# Fitting a minibinder to a dinitrogenase cofactor biosynthesis domain

A protein surface that mixes oily side chains, charges and exposed backbone poses a chemical problem: a binder must cover the nonpolar parts while compensating any polar group it cuts off from water. The target here, a dinitrogenase iron-molybdenum cofactor biosynthesis domain-containing protein from Pseudomonadota, presents such a surface to a helical minibinder of 78 residues.

Target sequence: MQIAITSQNRKTITEHAGKCRKFWLYDIDADRIAGKRLVELPIEQSFHASHAGLPDALAGINVLITGGMGSNLFRRLIDLGVQLLLACEEDPDRAIADFLAGCLLTRSLVFACDDEHHSH

Starting binder sequence: MSPLERYLRRFLDRLIEMGFSKALARFLLKHEVEQQMEKRLLELKDEGESSRRRVEEEKRIFERVGRKVMRTMERRMA

Computed backbone of the complex, before any changes:
């Protein structure tokens, strides 16, 4: 399984996936981190600049973790089979650890109309 | 079986085949239900059919089907 995390500054998770060109790419084997590398998209392949499928550098991802995205990008990526996590965590490594533990805190997309989560 | 339930059961089969822990599988299945629900609500908004009543009806459908598939996962991964 491959997970991309938006990280324009290479240190924290980016709040807006559409404009991001730098990603931490994690390779996951069952419940272990098998690898981590930084990838950078050509400017013409950013999600904002391109409406085609996944950028070449991200073609194999199963999961995208980001701080936020627009609803159009959200729908495009879901249609491509990508699972989208809007993480509350700011640190990429901690987000991956929480994800593997099954306890990564996430938030709803913009359409969480009330400011509260529905109860469990 | 509804198309939504069929989709989520295929998703569950993939989670089990990939060898994830029960905790991670539970998280991913729950998140997939929510992600598919949010997609559906966006579609209703685009079609001009996103009344409060209609939105709540869709949410109840996803919650019910999600719980059903979640119970299946709990049995298969026990």
């Amino acid at each position: 399984m491959q997970i991309a995390i938006t990280s324009q500054n290479r240190k924290t998770i980016t709040e807006h996936a559409g404009k991001c060109r730098k990603f931490w790419l994690y390779d996951i084997d069952a419940d272990r981190i098998a690898g981590k590398r930084l990838v950078e998209l050509p400017i013409e392949q950013s999600f904002h600049a391109s409406h085609a499928g996944l950028p070449d550098a991200l073609a194999g991802i199963n999961v995208l973790i980001t701080g936020g995205m627009g609803s159009n990008l959200f729908r495009r990526l879901i249609d491509l089979g990508v699972q989208l996590l809007l993480a509350c965590e700011e640190d990429p490594d901690r987000a991956i650890a929480d994800f593997l533990a099954g306890c990564l805190l996430t938030r709803s997309l913009v359409f969480a109309c009330d400011d509260e989560h529905h109860s469990h | 079986m509804s198309p939504l339930e069929r989709y989520l059961r295929r998703f569950l089969d993939r989670l089990i085949e990939m060898g994830f822990s029960k905790a991670l599988a539970r998280f991913l299945l729950k998140h997939e239900v929510e992600q598919q629900m949010e997609k559906r609500l966006l579609e209703l908004k685009d079609e001009g059919e996103s009344s409060r009543r209609r939105v709540e009806e869709e949410k109840r459908i996803f919650e019910r089907v999600g719980r059903k598939v979640m119970r299946t996962m709990e049995r298969r991964m026990a």

Every structure described, and every gain, loss or neutral result, is a computational estimate rather than a measurement. Each design adds one mutation to the running best, initially the starting binder, and is compared with it. Only improvements are carried forward.

## The middle of the binder's second helix

What happens with proline in place of the binder's Glu38?

The modelled interface deteriorates. Glutamate rests against the target's Phe74 and Ser108 and hydrogen-bonds to Ser108 and the Leu109 backbone, whereas proline keeps only the Phe74 contact. Proline also lacks the backbone hydrogen that a helix normally uses, so strain in the binder's second helix is a likely cause.

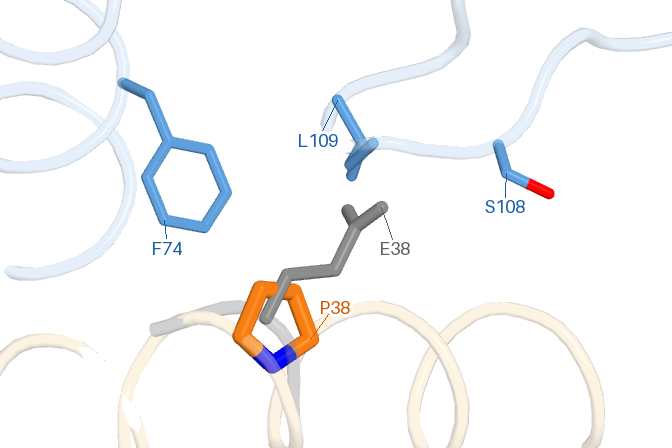
Proline (orange) in place of the binder's Glu38 (gray), with target residues Phe74, Ser108 and Leu109 in blue. Only one of the repeated predictions is pictured each time, with dashes for its possible hydrogen bonds; the description keeps to bonds found in a majority of the models.

How does the binder fare with tryptophan in place of His31?

This design's modelled interface deteriorates. Like histidine, tryptophan lies along the target strand from Gln83 to Leu85 and hydrogen-bonds to the Leu84 backbone, and it also reaches Thr106. The binder's Lys39, however, loses touch with the target's Ile78, suggesting that the larger ring disturbs the seating of the helix.

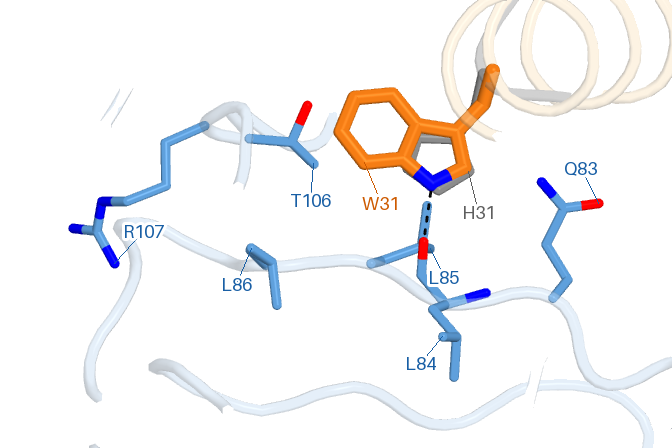
Tryptophan in place of His31, with target residues Gln83, Leu84, Leu85 and Thr106.

What does glutamine do in place of the binder's Lys39?

It makes the modelled interface deteriorate. Contact with the target's Ile78 survives, but the salt bridge to Asp79 becomes a hydrogen bond. A neutral amide may be a poor substitute for a positive charge when it covers no additional target residues.

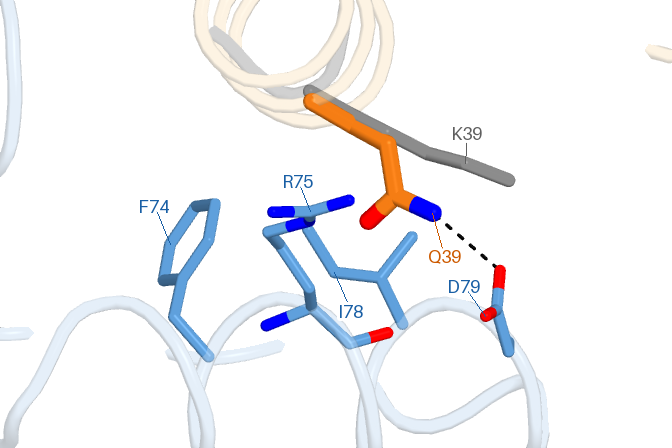
Glutamine in place of Lys39, beside target residues Ile78 and Asp79.

And leucine in place of the binder's His31?

The modelled interface deteriorates here too. Leucine touches only the target's Leu85, giving up Gln83, Leu84 and the hydrogen bond to the strand's backbone. An exposed strand edge offers polar groups, which a pure hydrocarbon probably leaves unsatisfied.

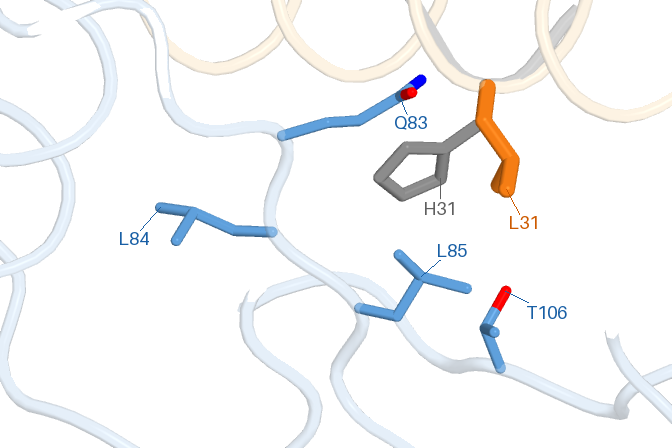
Leucine in place of His31, near target residues Gln83, Leu84 and Leu85.

What follows from aspartate in place of the binder's Glu38?

The modelled interface is essentially unchanged. The shorter acid loses the hydrogen bonds to the target's Ser108 and Leu109 but keeps Phe74 and picks up Val110. Those bonds therefore seem dispensable, or at least replaceable by nonpolar contact.

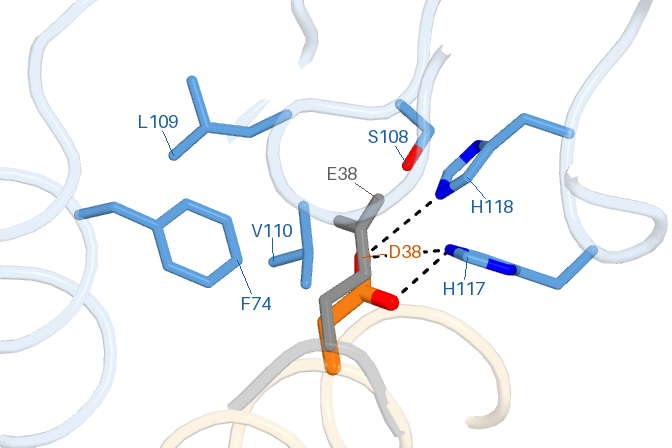
Aspartate in place of Glu38, with target residues Phe74, Ser108, Leu109 and Val110.

How does phenylalanine behave in place of the binder's Lys39?

It leaves the modelled interface about level. The salt bridge disappears, while the ring spreads across the target's Arg75, Ile78 and Asp79. Broader packing plausibly makes up for the missing charge, a compensation that glutamine does not offer.

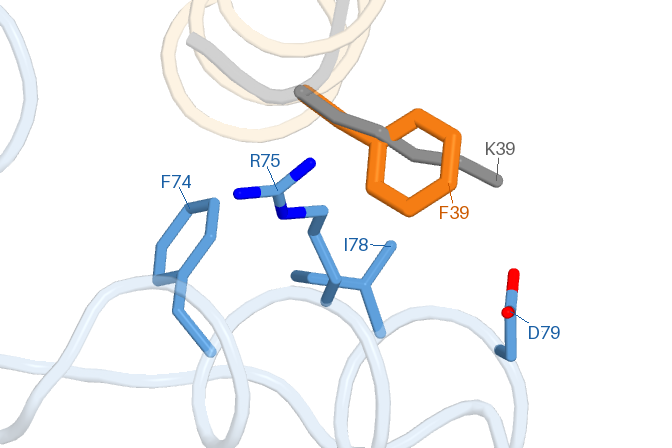
Phenylalanine in place of Lys39, beside target residues Arg75, Ile78 and Asp79.

What about glutamate in place of the binder's Lys39?

The modelled interface deteriorates sharply. Glutamate still touches the target's Ile78, but it brings a negative charge close to Asp79. Turning attraction into repulsion probably explains why this mutation costs more than simply removing the charge.

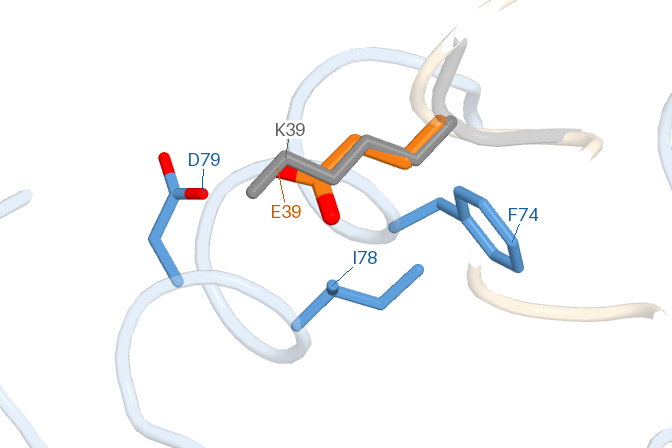
Glutamate in place of Lys39, with target residues Phe74, Ile78 and Asp79.

## Around the target's Phe99 and Gln83

What is the effect of serine in place of the binder's Phe27?

With serine, the modelled interface deteriorates. Phenylalanine covers a nonpolar patch formed by the target's Leu85, Phe99, Gly102 and Leu104, while the small, polar serine merely grazes Gly102. The binder's His31 also loses its hydrogen bond to the target's Leu84, so the ring may help position the next turn of the helix.

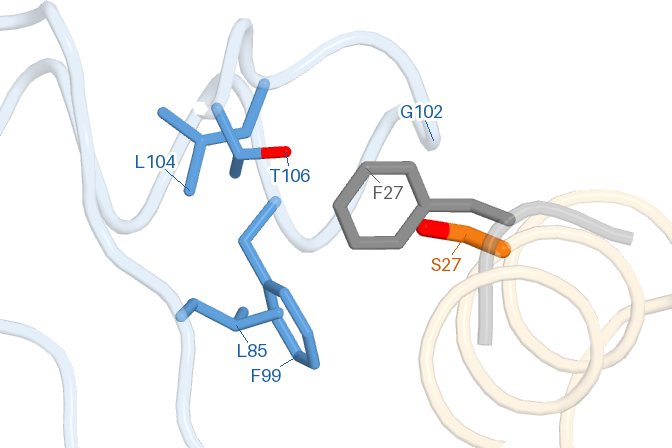
Serine in place of Phe27, with target residues Leu85, Phe99, Gly102 and Leu104.

Does isoleucine in place of the binder's Leu24 make a difference?

The modelled interface holds steady. Isoleucine keeps contact with the target's Phe99 and adds the target's Asp31 and Leu100. The extra contacts bring no clear benefit, which suggests that either hydrocarbon covers this spot adequately.

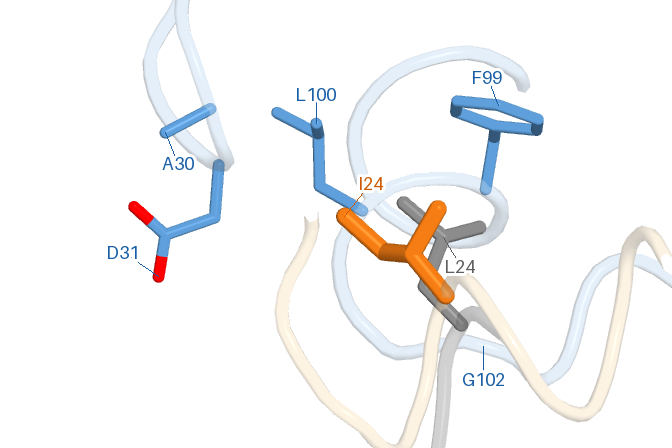
Isoleucine in place of Leu24, near target residues Asp31, Phe99 and Leu100.

What comes of valine in place of the binder's Glu32?

Little changes in the quality of the modelled interface. Valine settles against the target's Gln83, which glutamate only brushes. Meanwhile, hydrogen bonds from the binder's Leu28 and Gln35 to the target's Gln83 and Val82, respectively, disappear, so gains and losses may cancel.

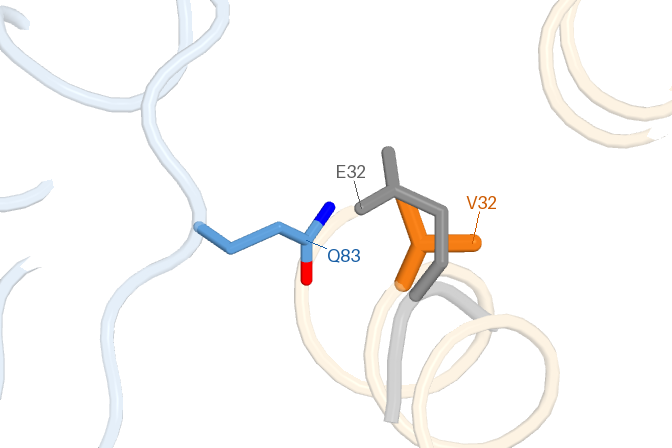
Valine in place of Glu32, beside target residue Gln83.

How does glutamine fare in place of the binder's Leu24?

The modelled interface deteriorates severely. Leucine sits against the target's Phe99, but with glutamine the binder cannot be placed reliably, leaving no new contacts to interpret. Since isoleucine is tolerated, a reasonable inference is that this position needs a nonpolar side chain.

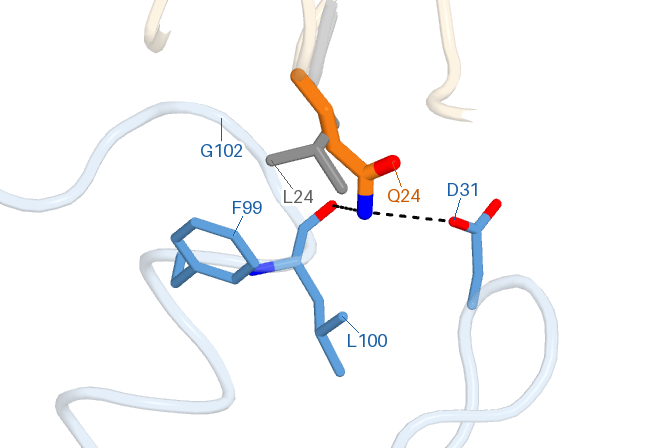
Glutamine in place of Leu24, with target residues Asp31, Phe99 and Leu100.

## The target's Phe74 helix, Leu84 strand and Leu109 loop

What happens with methionine in place of the binder's Glu38?

The modelled interface improves, and this design becomes the running best. Methionine gives up glutamate's hydrogen bonds and lies among the target's Phe74, Leu109, Val110 and Cys113. The binder's His31, Glu34 and Gln35 also gain contact with the target's Leu109. A flexible, nonpolar side chain apparently suits these oily neighbours better than an acid does.

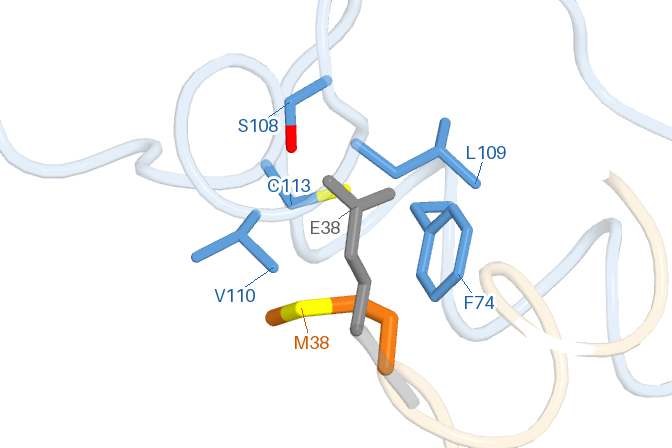
Methionine in place of Glu38, with target residues Phe74, Leu109, Val110 and Cys113.

With Met38 retained, what does tyrosine do in place of the binder's Lys39?

The modelled interface stays much as it is. In the running best, lysine touches the target's Ile78 without forming the salt bridge. Tyrosine covers Arg75, Ile78 and Asp79 and hydrogen-bonds to Asp79, while the binder's Glu34 loses its bond to the target's Leu109. As with phenylalanine, a ring seems acceptable without offering an advantage.

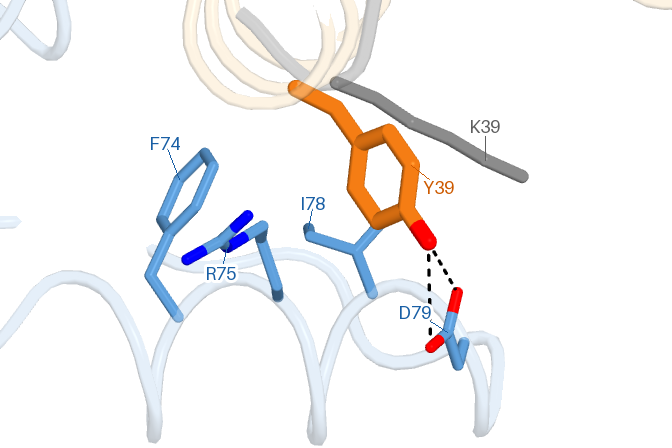
Tyrosine in place of Lys39, beside target residues Arg75, Ile78 and Asp79.

How does tryptophan in place of the binder's His31 fare alongside Met38?

The modelled interface deteriorates markedly. Tryptophan keeps histidine's contacts with the target's Gln83, Leu85 and Leu109, preserves the backbone hydrogen bond, and adds packing against Leu84 and Thr106. These contacts do not explain the loss, although the results in both settings suggest that the ring is too bulky.

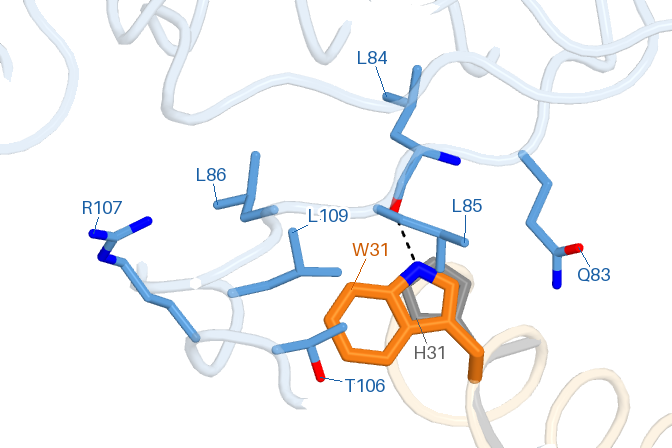
Tryptophan in place of His31, with target residues Gln83, Leu84, Leu85, Thr106 and Leu109.

What about valine in place of the binder's Gln35?

This mutation makes the modelled interface deteriorate. Valine retains contact with the target's Phe74, Ile78 and Leu109 but cannot reproduce glutamine's hydrogen bonds to the backbone of Val82 and Leu84. The strand edge probably needs a polar partner here, and valine's weak preference for helices may add to the cost.

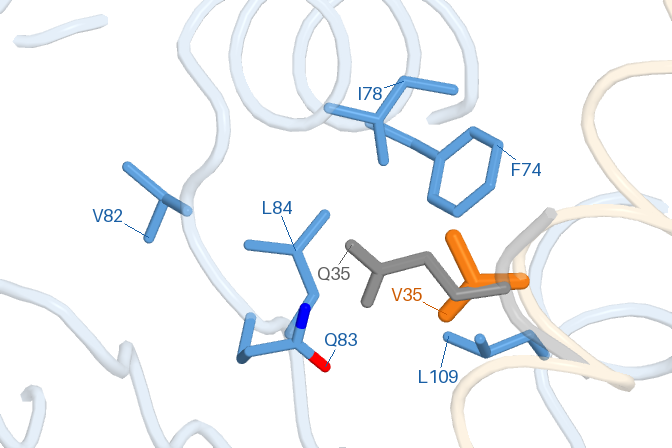
Valine in place of Gln35, near target residues Phe74, Ile78, Val82, Leu84 and Leu109.

## The binder's third and first helices

Does arginine in place of the binder's Glu57 change anything?

The modelled interface is about the same. Neither side chain makes lasting contact with the target from this position in the third helix, which probably explains why reversing the charge matters so little. A new contact between the binder's Met18 and the target's Met1 brings no evident gain.

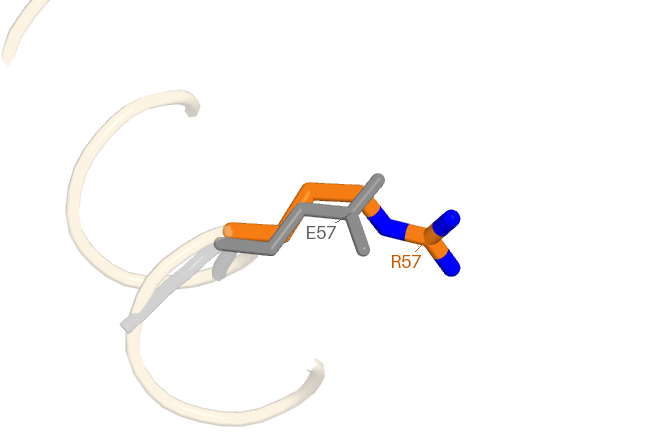
Arginine in place of Glu57, with no target residue near enough to show.

And histidine in place of the binder's Phe11?

No clear shift appears in the modelled interface's quality. From the first helix, either ring only skims the target's Gln83. Some contacts elsewhere lapse, including the hydrogen bond from the binder's His31 to the target's Leu84, suggesting that this bond alone does not account for the value of His31.

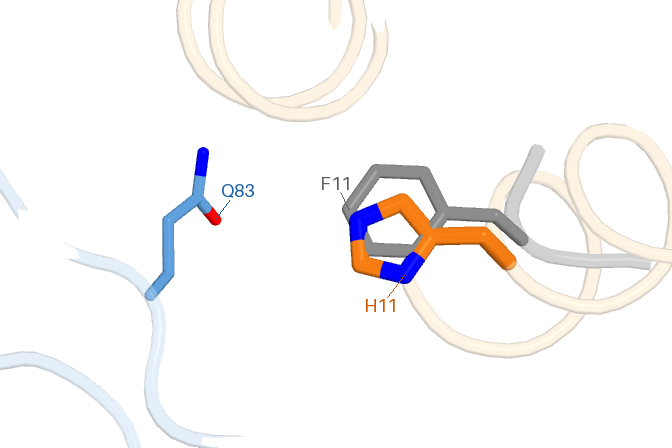
Histidine in place of Phe11, near target residue Gln83.

## Along the target's strands

What is the effect of methionine in place of the binder's Leu28?

The modelled interface improves, so Met28 joins Met38 in the running best. Methionine keeps the contact with the target's Phe99 and the hydrogen bond from its own backbone to Gln83, and it extends to the target's Met1. The binder's His31 and Gln35 also gain packing against the target's Leu84. The longer, unbranched side chain seems to fill this nonpolar region more fully.

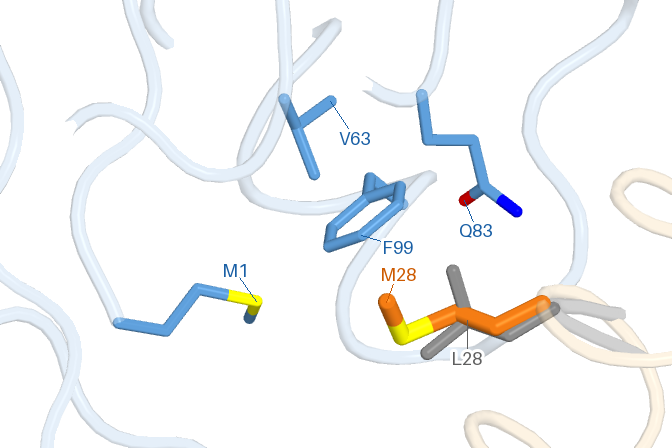
Methionine in place of Leu28, with target residues Met1, Val63, Gln83 and Phe99.

What follows from asparagine in place of the binder's Gln35?

Again the modelled interface improves, and the mutation is kept. Asparagine retains the target's Ile78 and Leu84, including the hydrogen bond to the Leu84 backbone, but lets go of Phe74, Val82, Gln83 and Leu109. The binder's His31 loses its own bond to that backbone and gains contact with the target's Thr106. This leaner set of contacts does not readily explain the gain, though a shorter amide may meet the strand with less strain.

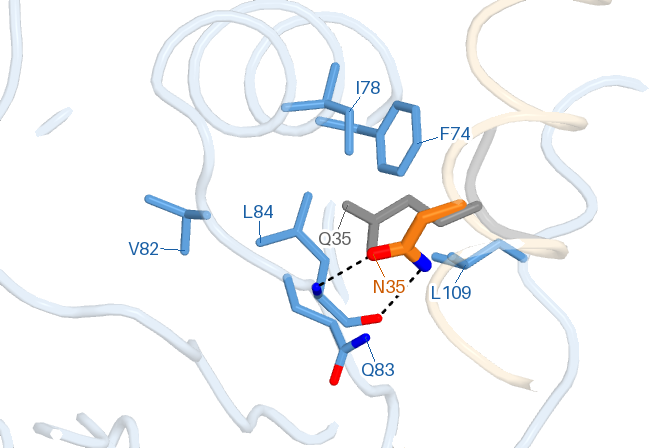
Asparagine in place of Gln35, with target residues Ile78, Val82, Gln83 and Leu84.

## The whole interface

The best design overall has methionine in place of Leu28, asparagine in place of Gln35 and methionine in place of Glu38. Its modelled interface improves greatly on that of the starting binder and is predicted with confidence.

Final binder sequence: MSPLERYLRRFLDRLIEMGFSKALARFMLKHEVENQMMKRLLELKDEGESSRRRVEEEKRIFERVGRKVMRTMERRMA

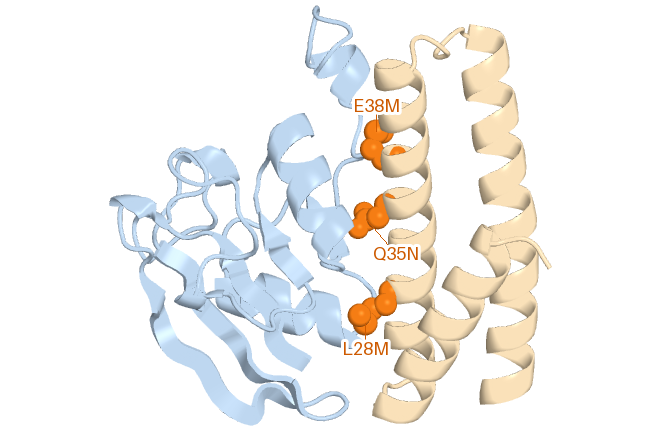
The final complex, with the target pale blue, the binder pale orange and the mutated side chains Met28, Asn35 and Met38 as orange spheres.

The predictions favor a binder whose second helix carries the interface, with nonpolar side chains on either side of a polar centre. Around the target's Phe99, they favor leucine or isoleucine at binder position 24, phenylalanine at 27 and methionine at 28. Near the target's Phe74 and Leu109, they favor methionine at binder position 38. Between these patches, the target's strand is best matched by histidine at binder position 31 and an amide at 35, preferably asparagine.

Facing the target's Ile78 and Asp79, binder position 39 is predicted to accept lysine or an aromatic ring. The binder's Phe20 and Leu42 add packing, and its Asp46 pairs with the target's Arg75, although no design tests alternatives to them.

In the binder, the predictions argue most strongly against glutamine at 24, glutamate at 39 and tryptophan at 31. They also disfavor serine at 27, leucine at 31, valine at 35, proline at 38 and glutamine at 39.